# Side-chain chemistry of a minibinder against a Polyangiales HEAT repeat protein

A surface that mixes nonpolar and charged groups poses a difficult chemical problem: a binder must cover the nonpolar parts while compensating any polar group that it deprives of water. The target here, a HEAT repeat domain-containing protein from Polyangiales, presents such a surface, with alanine, leucine and tryptophan lying among acidic residues and threonines.

Target sequence: MCPARAQIDDARVAARAWAHLLDVETSGANAVETLDTYVAHASSDASGRLLELVRHDERDNVRAHAVHAASKLGRVGDLRELLDILEQPPAVTWSVHIALLDACRTHALAPRGLDALRDVDRLDVQSALASL

Starting sequence of the 74-residue minibinder: ESELIERLIDGLSDDEIEEFLERLIEEYVKNSKENGDDSPESRQLRRLLFEFLEAVPKKAKRKRSQASAAKAAR

The two are predicted to dock like this:
């Protein structure tokens, strides 16, 4: 890290190590456990890390679980920021979309893109929509 | 056991902690590739990683408490 290396505190060191561990986890189950443990012991920066994972992690199960973690933490504002994801089809799996719909149910949020979602020919998506 | 981990962390700089955590993660990955992620060795390394990762943020909290106590004792 080039010019902003003047100060690293313990919370940032731990956060970088958690992110590194998540990147290298060999199984989805281990990655989910790592994320759950991080959330249980999270610092004040947990929400920012969770948003980054939802938007940028390459593993859809980790992304979906980060949505569930944000929901468990009651980060309603963060969840609202992520609802734009529902407006576009997924690249690989629907797991993040389903997690966001579940979060909308849990926190009484208005999902975006409902008309397009109603046309999706998948039982898991339709079940999540029906539960709203 | 957690007291020992806290003593080790308190004796290290932030750069040393980061390097130590990275080396511990490397050993976990190496062991998992060689013996499988369900092996006793991999599970033990992973548990140790979790103990350190949970303890590192608490160091700043301890330092602030010690600084406050020293200030109040003045």
């Amino acid at each position: 890290m080039c010019p902003a290396r003047a100060q690293i505190d313990d919370a940032r060191v731990a956060a970088r190590a958690w992110a590194h561990l998540l990147d290298v986890e060999t199984s989805g189950a281990n990655a989910v456990e790592t994320l759950d443990t991080y959330v249980a012991h999270a610092s004040s920066d947990a929400s920012g890390r969770l948003l980054e994972l939802v938007r940028h992690d390459e593993r859809d199960n980790v992304r979906a679980h980060a949505v569930h973690a944000a929901s468990k933490l009651g980060r309603v504002g963060d969840l609202r920021e992520l609802l734009d994801i529902l407006e576009q089809p997924p690249a690989v799996t629907w797991s993040v979309h389903i997690a966001l719909l579940d979060a909308c149910r849990t926190h009484a949020l208005a999902p975006r893109g409902l008309d397009a979602l109603r046309d999706v020919d998948r039982l898991d998506v339709q079940s999540a929509l029906a539960s709203l | 056991e957690s007291e020992l981990i806290e003593r080790l962390i308190d004796g290290l700089s932030d750069d040393e902690i980061e390097e130590f955590l990275e080396r511990l993660i490397e050993e976990y990955v190496k062991n998992s590739k060689e013996n499988g992620d369900d092996s006793p060795e991999s599970r033990q390394l992973r548990r140790l990683l979790f103990e350190f990762l949970e303890a590192v943020p608490k160091k700043a909290k301890r330092k602030r408490s010690q600084a406050s106590a020293a200030k109040a004792a003045r």

All structures and outcomes described here are computational predictions about the interface, not measurements. The binder meets the target mainly through its second and third helices and the beginning of its fourth. Each mutant is made from, and compared with, the best design so far, called the template, and its mutations are carried forward only if it ranks higher.

## 1. I25T

I25T is predicted to be harmless. In binder helix 2, I25 rests against target H20. The smaller threonine keeps that contact and also touches target L21, suggesting that a branched polar side chain can stand in for isoleucine here.

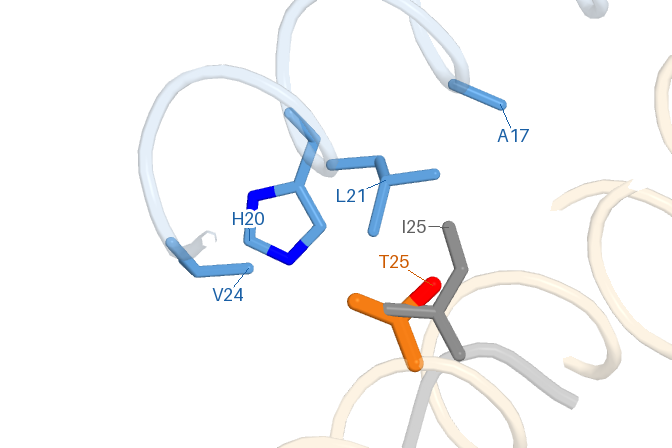
Binder mutation I25T beside target A17, H20, L21 and V24, with the old side chain gray, the new one orange and target residues blue. Throughout, dashed lines are the polar contacts of just the one model drawn; the discussion ignores those that don't recur across predictions.

## 2. R46M+L53K

R46M+L53K ranks far lower than the template. In helix 3, binder R46 forms salt bridges with target E25 and E33 and hydrogen bonds with target T34 and the N30 backbone, while binder L53 covers target A17 and W18. The mutant cannot be placed reliably on the target. Methionine cannot reproduce the polar network, and lysine brings charge to a nonpolar patch, so either could be responsible.

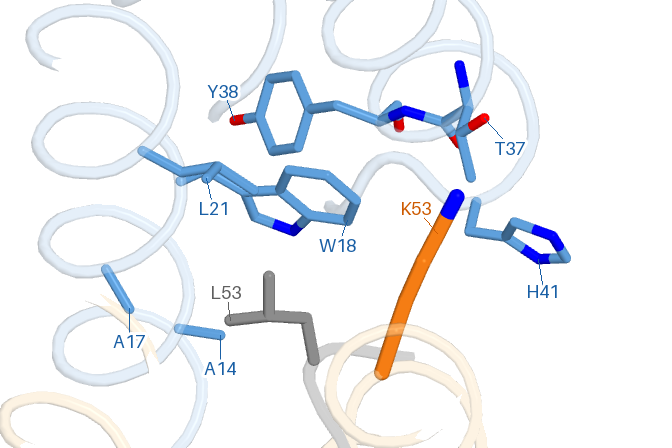
L53K, with the mutant laid onto the template's pose, near target A14, A17, W18 and L21.

## 3. L21F

L21F leaves the ranking essentially unchanged. Leucine and phenylalanine at this helix 2 position both lie against target A17, and the larger ring finds no additional partner.

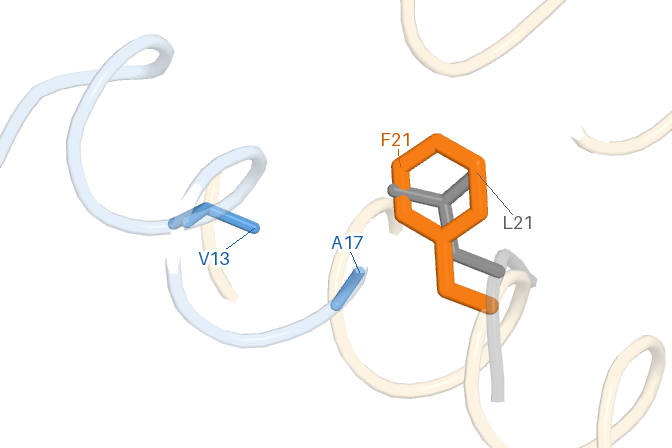
Binder mutation L21F beside target V13 and A17.

## 4. E54H

The calculation is indifferent to E54H. Binder E54, in helix 3, touches target H41 and hydrogen-bonds to it, and histidine does both as well. The negative charge therefore appears dispensable.

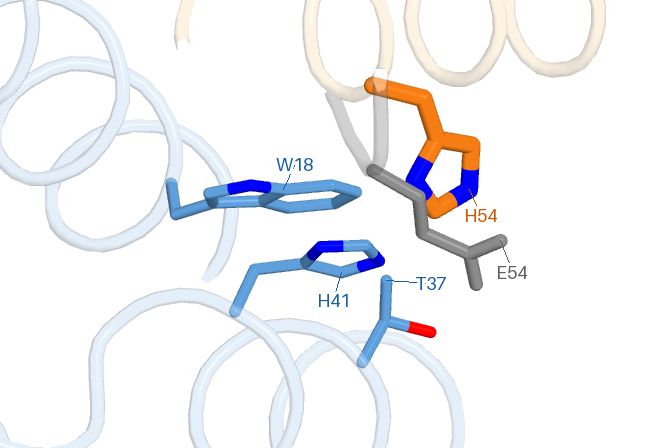
E54H with target W18, T37 and H41.

## 5. V56A

V56A is predicted to be harmful. At the end of helix 3, binder V56 spans target D10 and A14, whereas alanine reaches only D10. Binder L53 picks up a contact with A14, but this apparently fails to replace the packing supplied by valine's methyl groups.

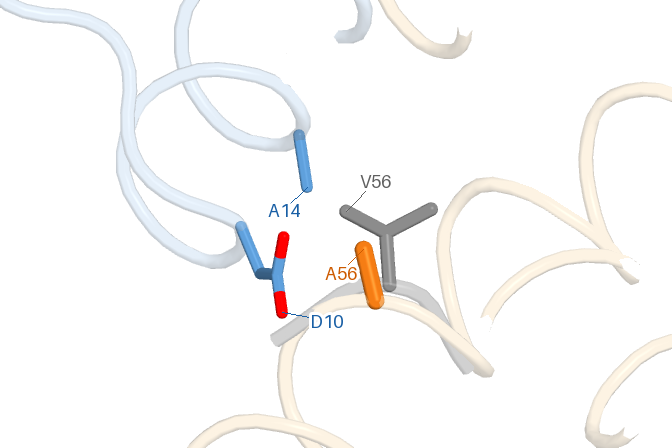
V56A next to target D10 and A14.

## 6. R46Y

R46Y is strongly disfavored by the calculation. No dependable binding arrangement emerges, and this time a single mutation accounts for the loss. Tyrosine is large and can form hydrogen bonds, but it lacks the charged, flexible reach that probably lets arginine join target E25 and E33.

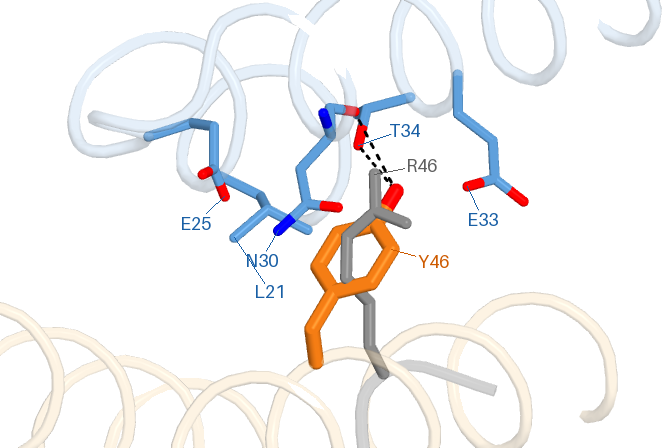
R46Y among target L21, E25, N30, E33 and T34.

## 7. S32Y+E54D

S32Y+E54D scores below the template. Binder S32, in helix 2, only grazes target T26, and tyrosine adds considerable bulk there. Aspartate keeps the charge of binder E54 but may be too short to reach target H41. The mutant's placement is uncertain, and the two effects cannot be separated.

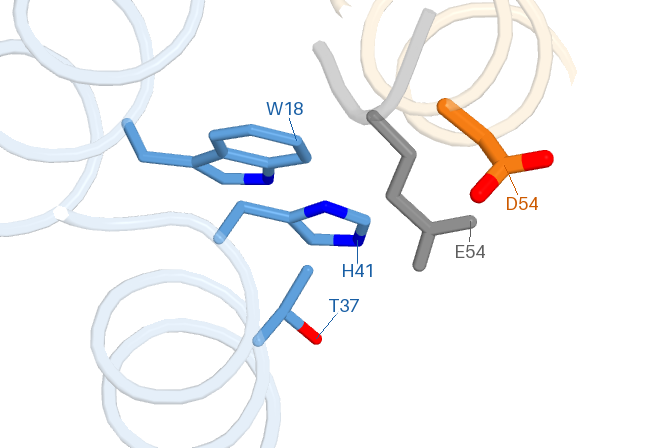
E54D near target W18, T37 and H41.

## 8. E18H

E18H ranks level with the template. The salt bridge from binder E18, in helix 2, to target R16 disappears, and histidine merely brushes target V13 and R16. A new hydrogen bond between binder E22 and target H20 may compensate, or the original bridge may contribute little.

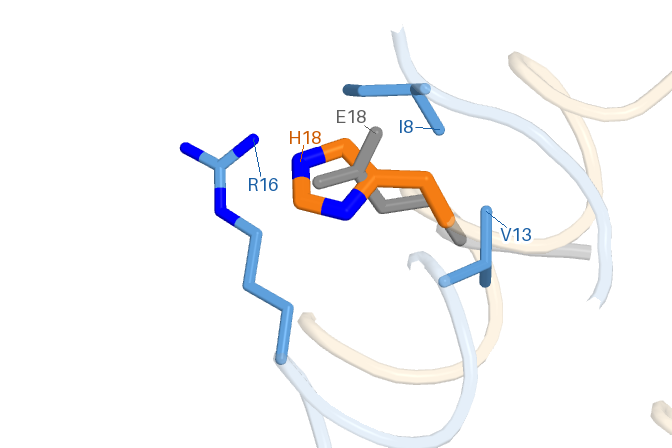
E18H alongside target I8, V13 and R16.

## 9. D15Q+S32L

D15Q+S32L is neither favored nor disfavored. In helix 2, glutamine loses the faint contact of binder D15 with target I8, while leucine at binder position 32 only skims target V24 and T26. Binder Y28 and R46 gain packing against target V24 and E25, respectively, without an evident benefit.

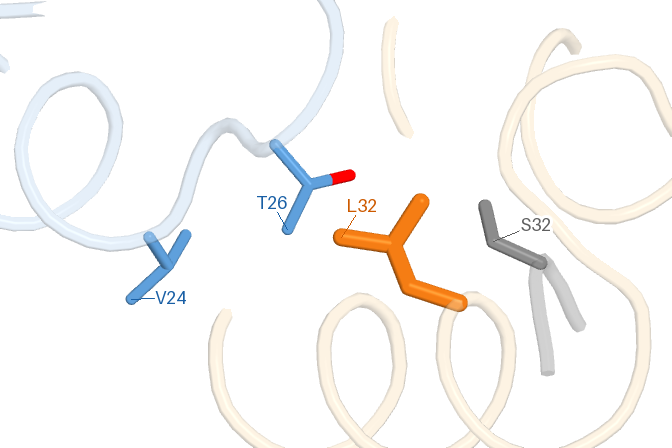
S32L beside target V24 and T26.

## 10. R46N+E54I

R46N+E54I scores far below the template. The complex is no longer modelled with confidence. Short, neutral asparagine is unlikely to bridge target E25 and E33, and an isoleucine side chain cannot hydrogen-bond to target H41. Given R46Y, losing the arginine could suffice, although E54I may add to the damage.

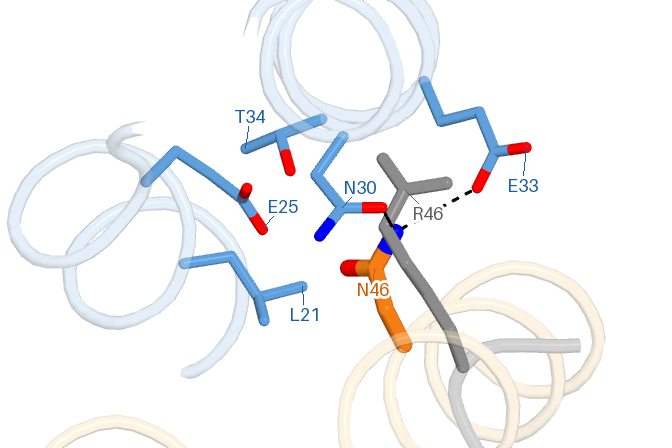
R46N with target L21, E25, N30, E33 and T34.

## 11. F50H

F50H is predicted to make little difference. Binder F50, in helix 3, contacts target W18, L21, E33, T34 and T37. Histidine gives up W18 and L21 but forms hydrogen bonds with both threonines. The position seems to straddle nonpolar and polar surfaces, so that one kind of interaction can replace the other.

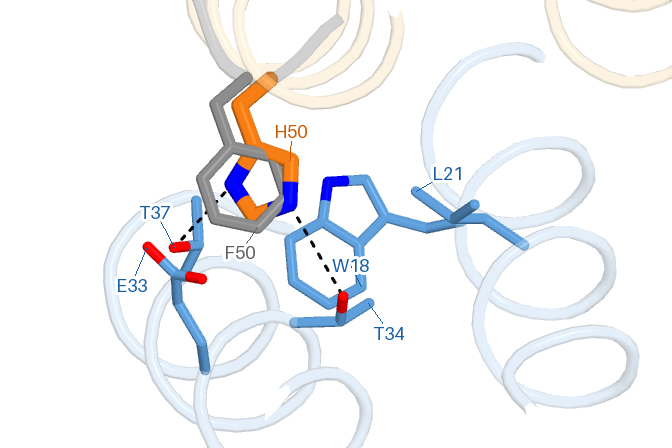
F50H among target W18, L21, E33, T34 and T37.

## 12. D14F+K59E

D14F+K59E scores about the same as the template. Phenylalanine replaces a helix 2 carboxylate close to target D10 and packs against that residue. In helix 4, glutamate loses the contact that binder K59 makes with D10, and binder V56 loses its D10 contact too. Relief of one charge repulsion may be offset by the creation of another.

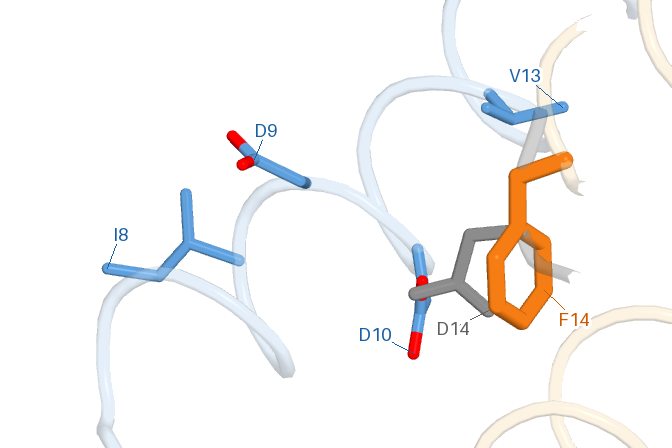
D14F near target I8, D9, D10 and V13.

## 13. F50K+L53A

The calculation heavily disfavors F50K+L53A. Both original side chains cover target W18, and without them the binder has no well-defined position. Since F50H shows that phenylalanine is replaceable, the cause may be the small alanine, a poor fit of lysine, or their combined withdrawal of nonpolar surface.

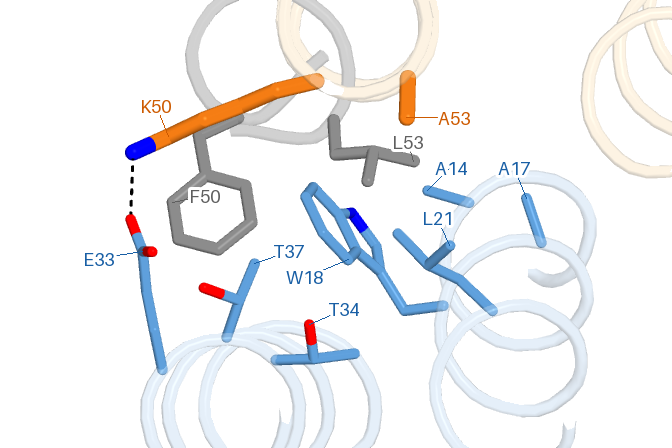
F50K+L53A with target A14, A17, W18, L21, E33, T34 and T37.

## 14. S32H+V56N

S32H+V56N is predicted to be very harmful. No trustworthy complex is available to explain the result. Asparagine puts a polar amide where binder V56 meets target A14, a position that V56A shows to be sensitive. This is a plausible cause, but histidine near target T26 could also contribute.

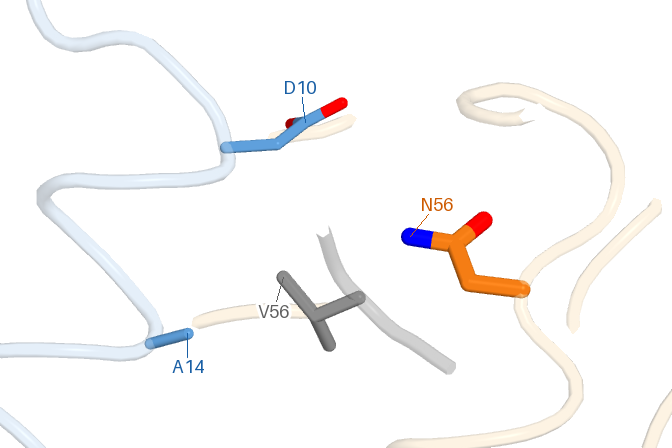
V56N, with the mutant superimposed on the template's pose, beside target D10 and A14.

## 15. L53I

L53I ranks higher and becomes the template. Isoleucine preserves leucine's contacts with target A17 and W18 and extends them to A14. Elsewhere, binder I25 and Y28 gain packing against target V24, as does binder R46 against target E25. Leucine and isoleucine are isomers, so the advantage probably lies in shape: branching nearer the backbone may suit the shallow surface formed by the target's alanines.

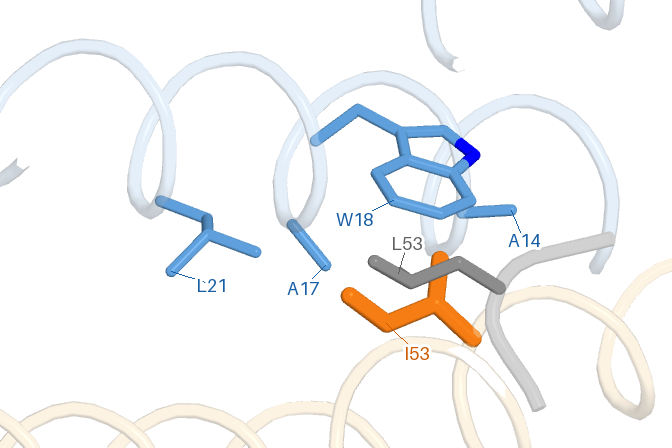
L53I against target A14, A17, W18 and L21.

## 16. F50R+K59R

F50R+K59R is predicted to be helpful, and both mutations join L53I in the template. Binder R50 still lies against target W18 while adding a salt bridge to target E33 and hydrogen bonds to target T34 and T37. Binder R59 retains lysine's contact with target D10 and adds a salt bridge to it.

The recently gained packing on target V24 and E25 is lost, but better pairing with acidic residues appears to outweigh this. Neither arginine is tested alone, so the gain belongs to the pair.

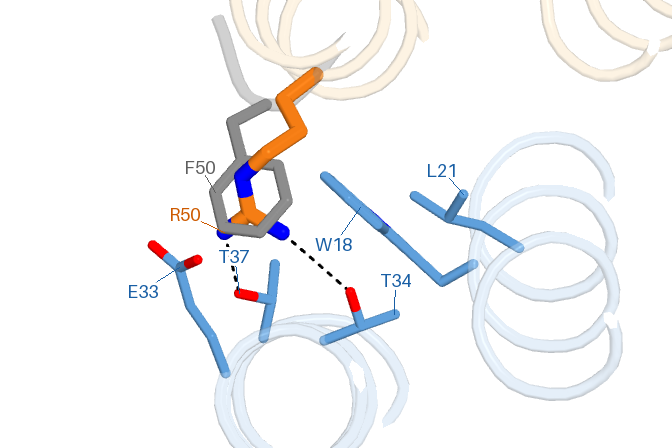
F50R among target W18, L21, E33, T34 and T37.

## 17. D37A

D37A scores above the template and is carried forward. Binder D37, a loop residue, hydrogen-bonds to target T26 in the starting design but by now only grazes T26 and S27. Alanine also makes little direct contact. Nearby, however, binder S32 gains a hydrogen bond to T26 and binder K33 settles against it, while binder L21 and Y28 lose packing on target A17 and E25, respectively. The benefit may be indirect, arising from a loop adjustment or from less negative charge near an acidic surface.

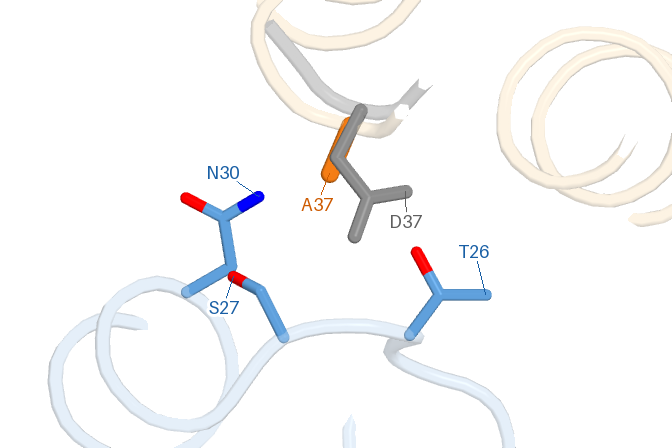
D37A beside target T26, S27 and N30.

## 18. V29L+P57I

V29L+P57I ranks much lower than the template. Binder V29, in helix 2, meets target V24, and binder P57, in the loop after helix 3, meets target A14. The mutant yields no reliable docking geometry, although both replacements are nonpolar. Leucine may fit poorly, or losing proline may loosen the turn into helix 4.

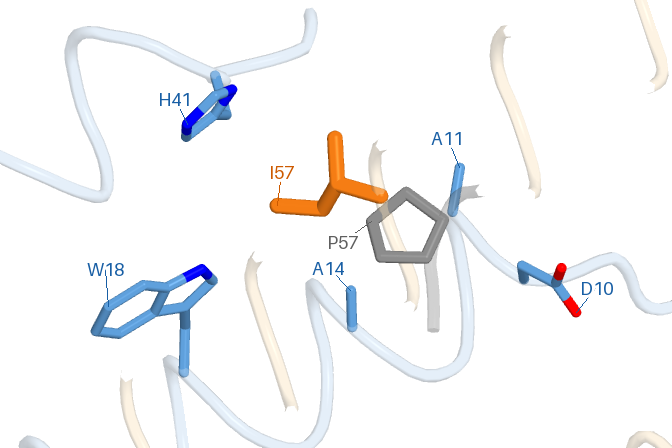
P57I near target D10, A11, A14, W18 and H41.

## 19. D15E

D15E is predicted to be harmless but brings no gain, so the template stands. Binder D15 at this stage forms a salt bridge with target R5, whereas glutamate finds no stable partner. New packing of binder E18 on target V13 and binder Y28 on target E25 may balance the loss.

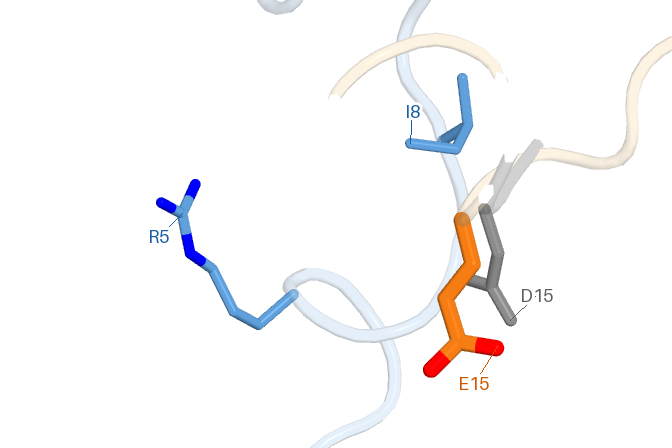
D15E with target R5 and I8.

## What the predictions favor at this site

The best design is L53I+F50R+K59R+D37A, which ranks far higher than the start and has a confidently predicted interface.

Final sequence: ESELIERLIDGLSDDEIEEFLERLIEEYVKNSKENGADSPESRQLRRLLREFIEAVPKRAKRKRSQASAAKAAR

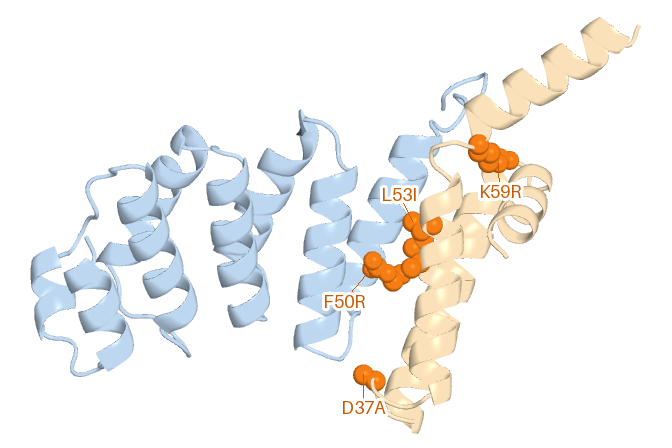
The whole final complex, with the target pale blue, the binder pale orange and side chains that differ from the start as orange spheres.

The predictions favor a closely fitted nonpolar center flanked by positive charge. In the center, binder I53 covers target A14, A17 and W18, and binder V56 covers target D10, V13 and A14. Both positions suit nonpolar side chains branched near the backbone. Binder Y28, V29, L49 and P57 extend this packing.

On one flank, arginine is favored at binder position 46, where it links target E25, E33, N30 and T34; every mutant lacking it ranks far lower. Arginines at binder positions 50 and 59 are favored as a pair. In the final model, R50 packs against target W18 and E33 and hydrogen-bonds to target T37, although its salt bridge is no longer seen, while R59 pairs with target D10 on the other flank. Alanine is preferred to aspartate at binder position 37, and positions 15, 18, 21 and 25 tolerate the substitutions tried.

The calculations argue most directly against replacing binder R46 or trimming V56. With less certainty, because the evidence comes from paired mutations, they also discourage a charged or very small residue at binder position 53, a polar one at 56, and the combinations S32Y+E54D and V29L+P57I.